# Designing a minibinder for L-ectoine synthase

The target is L-ectoine synthase from Nocardia.

Target sequence: MIVRTIRDITGTDRQVDTDHWISKRIVLSDDDVGFSYHETTVAAGTETPLHYPDYIEAVWLIEGHGHLIDRDSETAHTLAPGTMYLLDGHERHTIIADTRLRMYCVFAPAVPPGSD

Starting binder sequence: MAKELSDEEIIKLLVKDYEKNGISYAEYLKSLSKEYPNNPKASAHLQRRYDIAKRVYGDDFEKLKQ

Every structure and every judgment about binding that follows is a computed prediction, not a measurement.

## Tyrosine in place of Lys3

Lys3, in the binder's opening loop, forms a salt bridge with the target's Glu74. What happens when it becomes aromatic?

The swap is predicted to be harmless, with no real gain, and the starting design remains the reference. Tyr3 hydrogen-bonds to Glu74, lies against the target's Arg71 and Arg92, and bonds to Arg71 through its backbone. These contacts may simply offset the lost bridge.

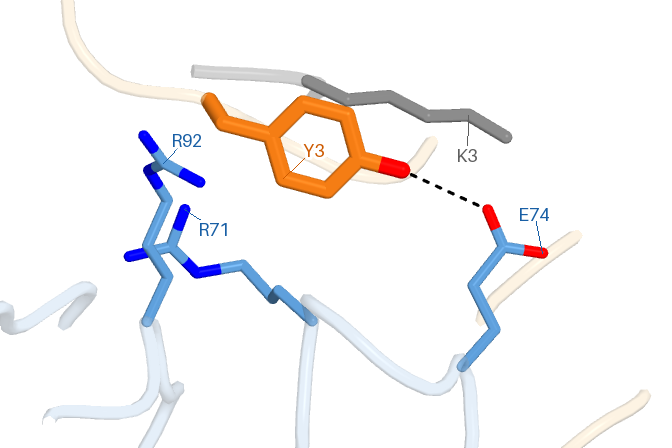
Tyrosine in place of Lys3 near the target's Arg71, Glu74 and Arg92, with the old side chain gray, the new one orange and target residues blue. Throughout, dashed lines are the polar contacts of just the one model drawn; the text counts only contacts that most of the models share.

## Glutamate in place of Arg49

The binder's Arg49, in helix 3, makes a salt bridge with the target's Glu47. How does reversing its charge play out?

This too is predicted to be harmless, and the reference stands. The bridge disappears and Glu49 sits near the target's similarly charged Asp98, while the binder's Tyr25 gains a hydrogen bond to the target's His67. That bond may compensate, or the bridge may have been worth little.

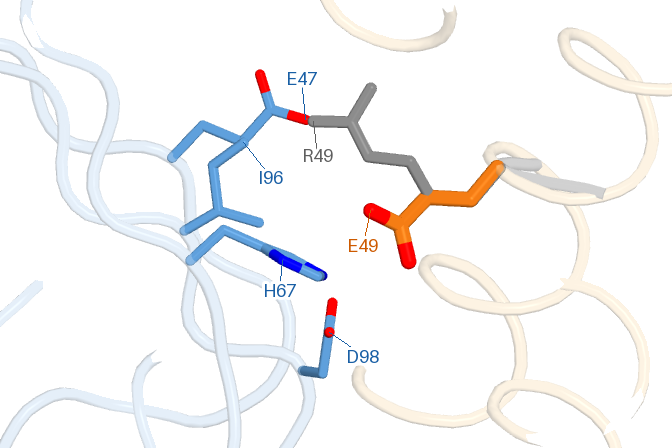
Glutamate in place of Arg49, with the target's Glu47, His67 and Asp98.

## Phenylalanine, asparagine, glutamate and methionine in place of Glu4, Leu13, Leu46 and Arg49

The binder's Glu4 has no lasting contact, Leu13 in helix 1 rests on the target's Glu74, Leu46 in helix 3 rests on its Asp98, and Arg49 pairs with its Glu47. What do four swaps at once do?

Together they are predicted to be very harmful and are dropped. No reliable bound arrangement emerges. An acid at binder position 46 could repel Asp98, but the trial cannot single out a cause.

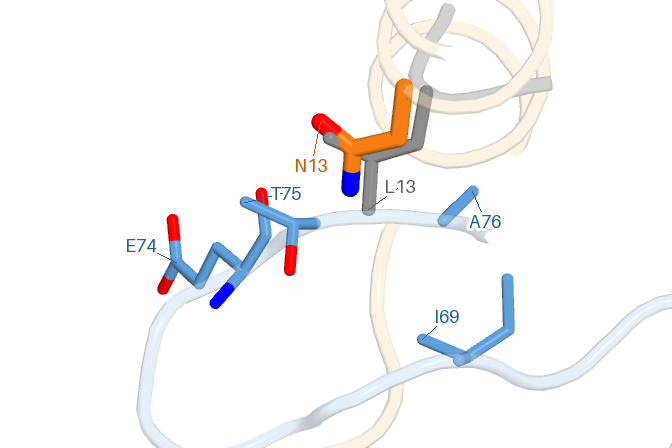
Asparagine in place of Leu13, laid onto the reference pose near the target's Ile69, Glu74 and Ala76.

## Histidine in place of Arg49

Return to the salt bridge between the binder's Arg49 and the target's Glu47. How does a shorter, mostly neutral side chain compare?

Histidine is predicted to be helpful, and this design becomes the reference. His49 hydrogen-bonds to Glu47, and the binder's His45 now touches that glutamate too, although binder Asp17 loses some contacts. The compact ring may seat helix 3 better. Since glutamate was also tolerated, positive charge seems unnecessary here.

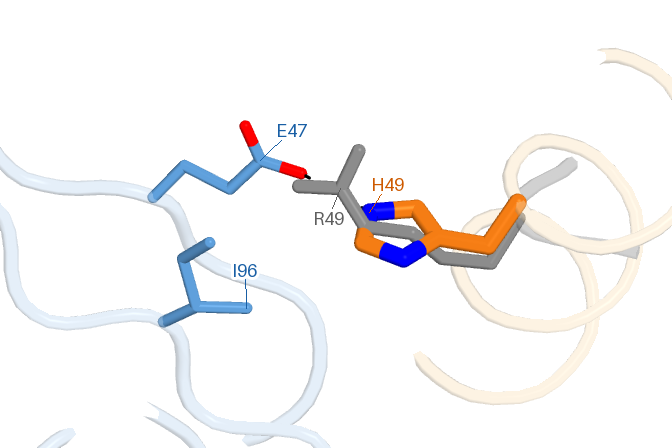
Histidine in place of Arg49, with the target's Glu47 and Ile96.

## Phenylalanine in place of Tyr28

Tyr28, in the binder's helix 2, lies against the target's His67 and Asp98 and hydrogen-bonds to the latter. How much does its hydroxyl matter?

Removing it is predicted to be severely harmful, so tyrosine stays. The variant has no dependable placement on the target. Because phenylalanine retains the ring, the likely explanation is that the hydroxyl's bond to Asp98 anchors the binder.

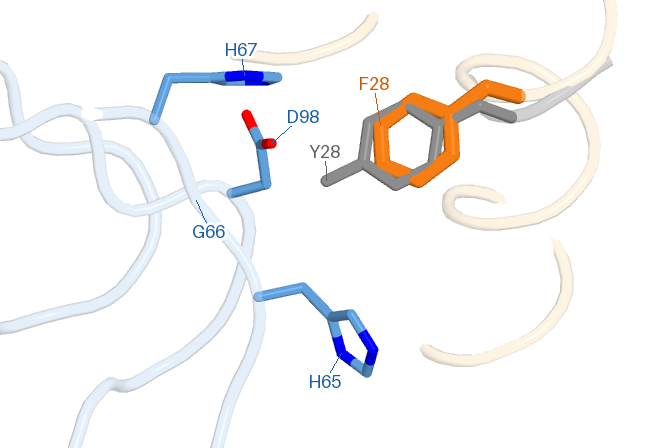
Phenylalanine in place of Tyr28, with the target's His65, His67 and Asp98.

## Aspartate in place of Asn39

Asn39, in the binder's loop before helix 3, only grazes the target's Ala44. What comes of giving it a negative charge?

The swap is predicted to be helpful and joins the reference. Asp39 still just grazes Ala44, so its own contacts do not explain the gain. Elsewhere, binder Tyr18 gains a hydrogen bond to the target's His67 and binder Lys41 settles against Ala44, while binder Asp17 loses its bond to the target's Thr78. Aspartate often stabilizes the start of a helix and may do so here.

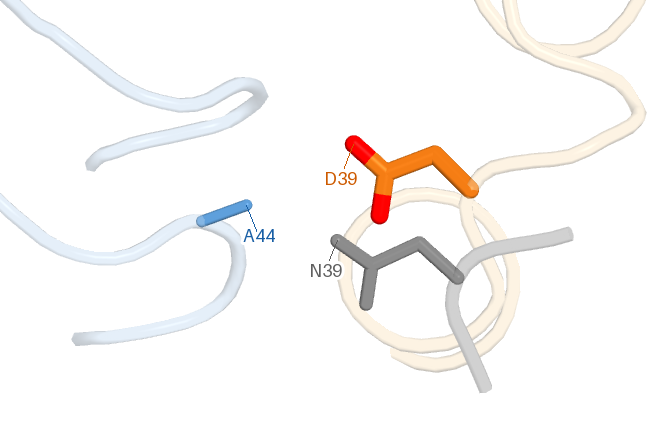
Aspartate in place of Asn39, with the target's Ala44.

## Arginine and proline in place of Tyr28 and Leu46

The binder's Tyr28 and Leu46 both press on the target's Asp98, and Tyr28 also bonds to it and touches the target's His67. How do a positive charge and a rigid ring fare in these places?

The pair is predicted to be strongly harmful and is discarded. Arg28 makes no salt bridge with Asp98 and merely brushes the target's His65, while Pro46 holds no contact. Losing the tyrosine could suffice, but proline may also distort helix 3.

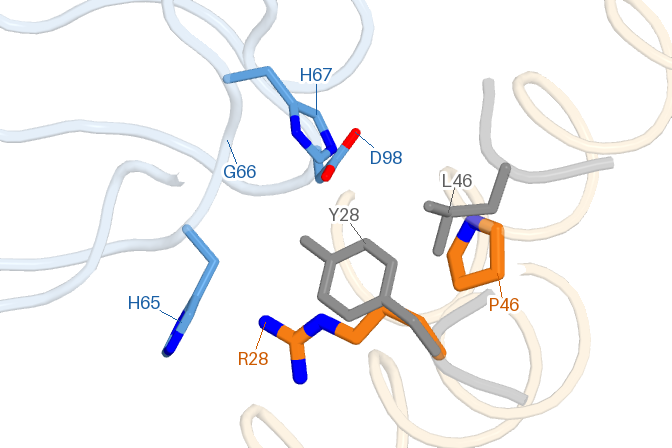
Arginine in place of Tyr28 and proline in place of Leu46, with the target's His65, His67 and Asp98.

## Aspartate in place of His45

From helix 3, the binder's His45 touches the target's Gly45, Glu47 and Asp98, hydrogen-bonding to the last. What does an acid do here?

It is predicted to be very harmful, and histidine is retained. Asp45 still touches Gly45 but now places negative charge beside Asp98, and the bond from binder Tyr18 to the target's His67 also goes. Exchanging a hydrogen-bond donor for a repelling group probably accounts for the damage.

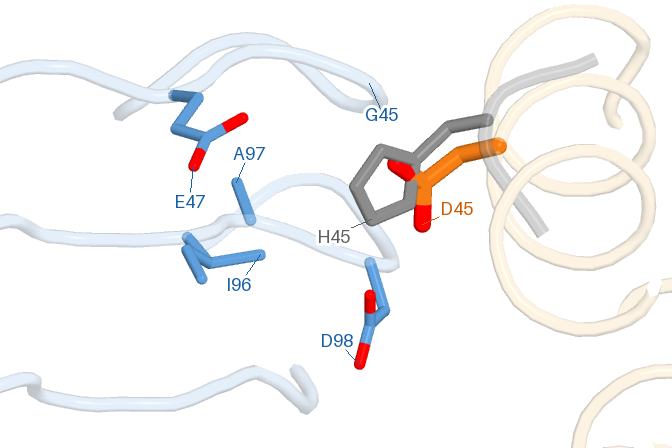
Aspartate in place of His45, with the target's Gly45, Glu47 and Asp98.

## Tyrosine and glutamate in place of Ile10 and Ala42

The binder's Ile10, in helix 1, lightly touches the target's Glu47 and Ile96. Its Ala42, in helix 3, skims the target's Ala44, Asp98 and Thr99. What follows from enlarging both?

The combination is predicted to be severely harmful and is set aside. It yields no trustworthy pose. Tyrosine might crowd the interface, or glutamate might repel Asp98, and the two effects cannot be separated.

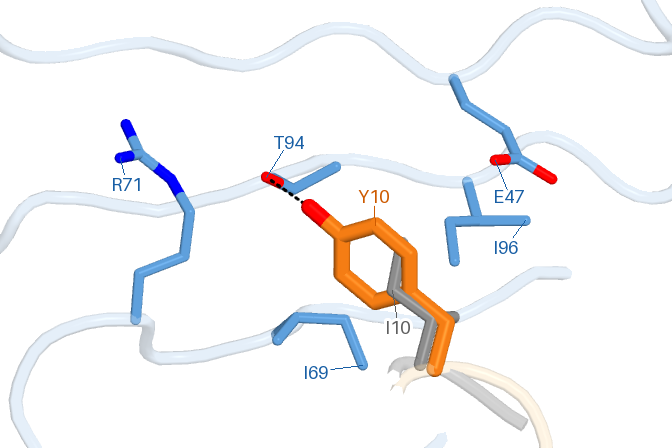
Tyrosine in place of Ile10, with the target's Glu47, Ile69 and Ile96.

## Aspartate and leucine in place of Glu4 and Asp39

These two binder loop residues make only glancing contact, Glu4 with the target's Pro49 and Asp39 with its Ala44. Does changing them matter?

It does: the swaps are predicted to be very harmful, and neither is kept. Both new residues lack steady contacts, and the Tyr18 bond and Lys41 packing that arrived with binder Asp39 vanish. That pattern suggests a structural role for Asp39, though the swap at position 4 may contribute.

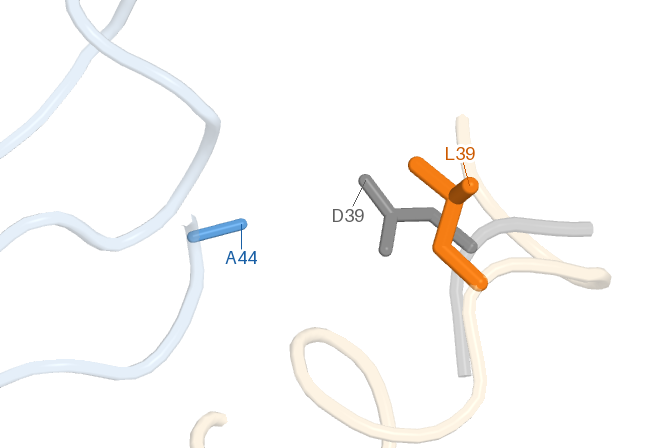
Leucine in place of Asp39, with the target's Ala44.

## Glutamine in place of Tyr25

Tyr25, in the binder's helix 2, sits just within reach of the target's His67. How does a flexible polar side chain serve instead?

Glutamine is predicted to be harmful, so the reference is unchanged. Gln25 has no lasting contact. Helix 1 gains some packing, but binder Tyr18 loses its bond to His67 and binder Leu32 leaves the target's Asp98. The Tyr25 ring may help hold its neighbors in position.

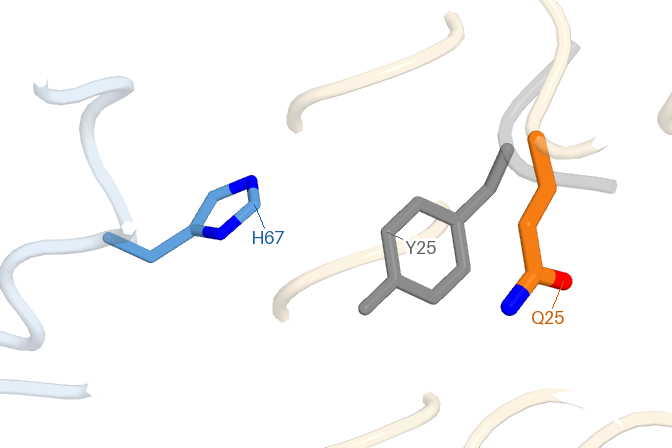
Glutamine in place of Tyr25, with the target's His67.

## Threonine, glutamine, methionine and tyrosine in place of Tyr28, Tyr36, Lys41 and Leu46

The binder's Tyr28 meets the target's His67 and Asp98, while Tyr36 in the following loop rests on the target's Thr99. In helix 3, Lys41 touches the target's Ala44 and Leu46 its Asp98. What results from reworking this whole patch?

The set is predicted to be strongly harmful and goes no further. Tyr46 bonds to the backbone of Asp98, but Thr28 loses hold of the target, and Gln36 and Met41 only skim it. The result fits a need for Tyr28, without isolating it.

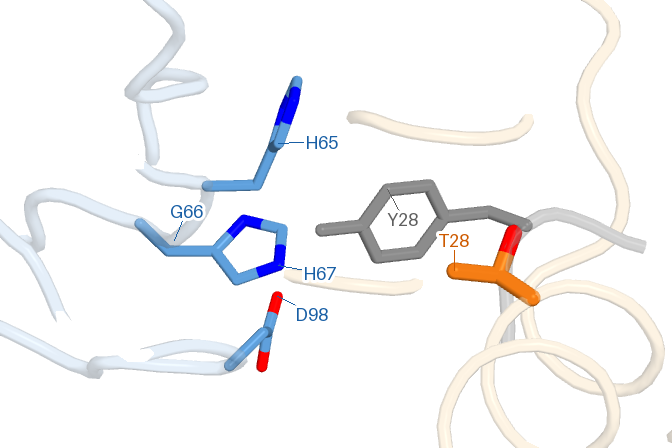
Threonine in place of Tyr28, with the target's His65, His67 and Asp98.

## Glutamate and asparagine in place of Asp7 and Ala42

Asp7, in the binder's helix 1, lies near the target's like-charged Glu47, and binder Ala42 skims the target's Ala44, Asp98 and Thr99. What does lengthening each do?

These swaps are predicted to be very harmful and are left behind. Glu7 makes no steady contact. Asn42 bonds to the backbone of Asp98, but binder His45 stops packing on that residue, and binder Tyr18 and Lys41 lose contacts too. Position 42 may have little spare room, though neither trial changes it alone.

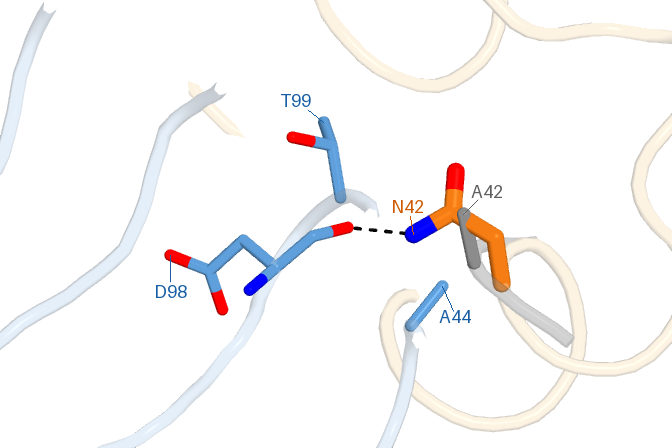
Asparagine in place of Ala42, with the target's Ala44, Asp98 and Thr99.

## Tyrosine in place of Leu13

The binder's Leu13 rests against the target's Glu74. How does a larger ring fit there?

Tyrosine is predicted to be harmless but no improvement, so leucine remains. Tyr13 touches both Glu74 and the target's Ile69, and binder Leu5 and Ile10 also reach Ile69. There seems to be room here, though the extra contacts bring no apparent benefit.

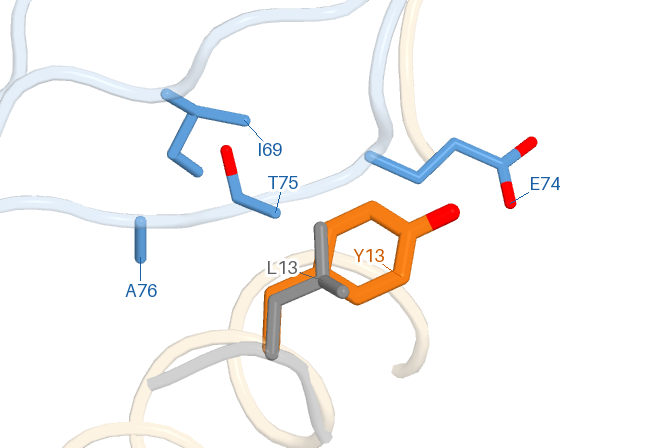
Tyrosine in place of Leu13, with the target's Ile69 and Glu74.

## Isoleucine in place of Leu32

Leu32, in the binder's helix 2, covers the target's His65, Asp98 and Thr99. Does the branching of this side chain matter?

Apparently little, as the swap is predicted to be harmless, leaving the reference as it is. Ile32 keeps only the His65 contact, which suggests that the other two are dispensable at this position.

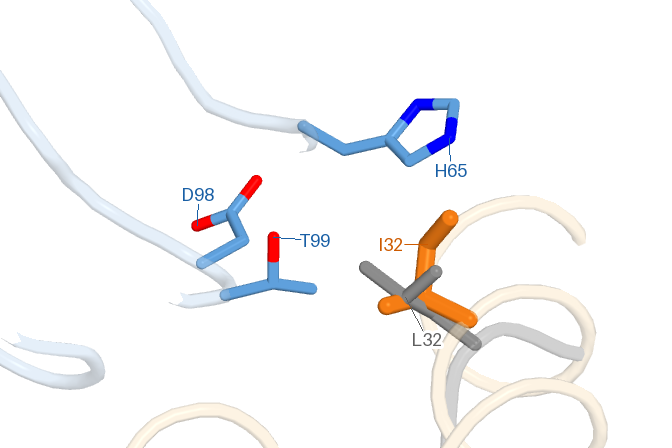
Isoleucine in place of Leu32, with the target's His65, Asp98 and Thr99.

## Glutamate in place of both Lys3 and Asp17

In the current reference, binder Lys3 only brushes the target's Arg71, and Asp17 in helix 1 rests on the target's Ala76. What do two glutamates do?

The pair is predicted to be helpful and enters the reference. Glu3 bonds to Arg71 through its backbone, Glu17 stays on Ala76, and binder Glu4 now lies against the target's Pro49. Removing positive charge near Arg71 might help, as might glutamate's greater preference for helices, but neither swap can claim the gain alone.

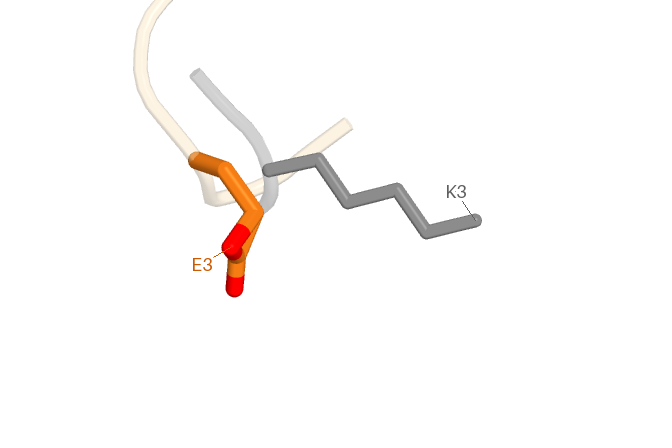
Glutamate in place of Lys3, with no target residue near enough to be drawn.

## Tyrosine, serine, valine and phenylalanine in place of Glu4, Asp7, Leu14 and Lys65

Binder Glu4 touches the target's Pro49, Asp7 sits near its Glu47, and Leu14 in helix 1 rests on its His67. Lys65, in the binder's tail, has no steady contact. How do these four swaps fare together?

They are predicted to be helpful, and all are carried forward. Ser7 hydrogen-bonds to Glu47, Tyr4 and Val14 preserve their predecessors' contacts, and Phe65 has no lasting partner. Binder Met1 and Ile10 gain packing, while Glu3 trades its Arg71 bond for contact with Pro49. Turning repulsion at Glu47 into a hydrogen bond is a plausible reason, although serine is never tested alone.

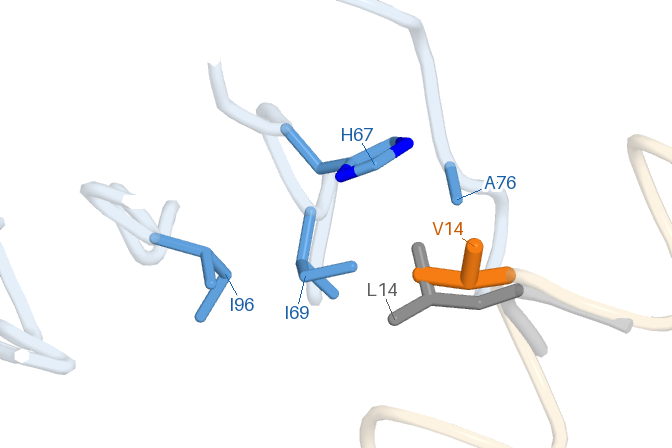
Valine in place of Leu14, with the target's His67, Ile69 and Ile96.

## What the target wants from a binder

That last reference is the best design overall, with a confidently modelled interface and far better predicted binding than the start.

Final binder sequence: MAEYLSSEEIIKLVVKEYEKNGISYAEYLKSLSKEYPNDPKASAHLQRHYDIAKRVYGDDFEKLFQ

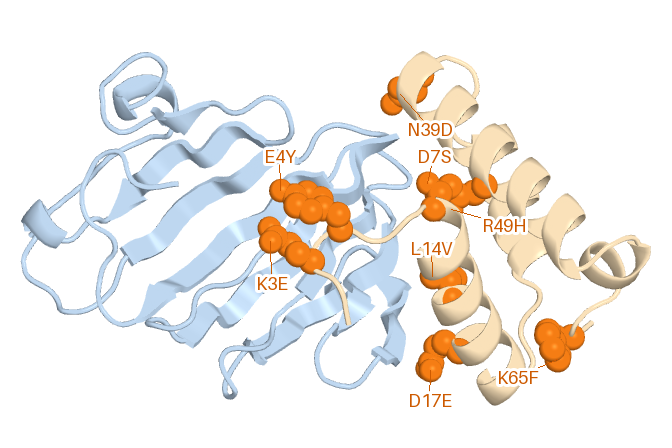
The final complex, with the target pale blue, the binder pale orange and the side chains that differ from the start as orange spheres.

Above all, the predictions favor hydrogen-bond donors facing the target's two acids, Asp98 and Glu47. Binder Tyr28 and His45 serve Asp98, and each single replacement tried there is very harmful. Glu47 receives bonds from binder His49 and Ser7 and a salt bridge from Arg48.

Around this center, the favored binder has Tyr18 bonded to the target's His67, with Tyr25 aromatic nearby. Hydrophobic residues at binder positions 10, 13, 14, 32 and 46 supply packing, with some freedom of shape at 13 and 32. Aspartate is preferred at 39, and small alanine is the safer choice at 42.

The predictions argue against removing the Tyr28 hydroxyl or putting an acid at binder position 45. They also caution against chasing an isolated new hydrogen bond, since several variants that gain one disturb established contacts and fare far worse.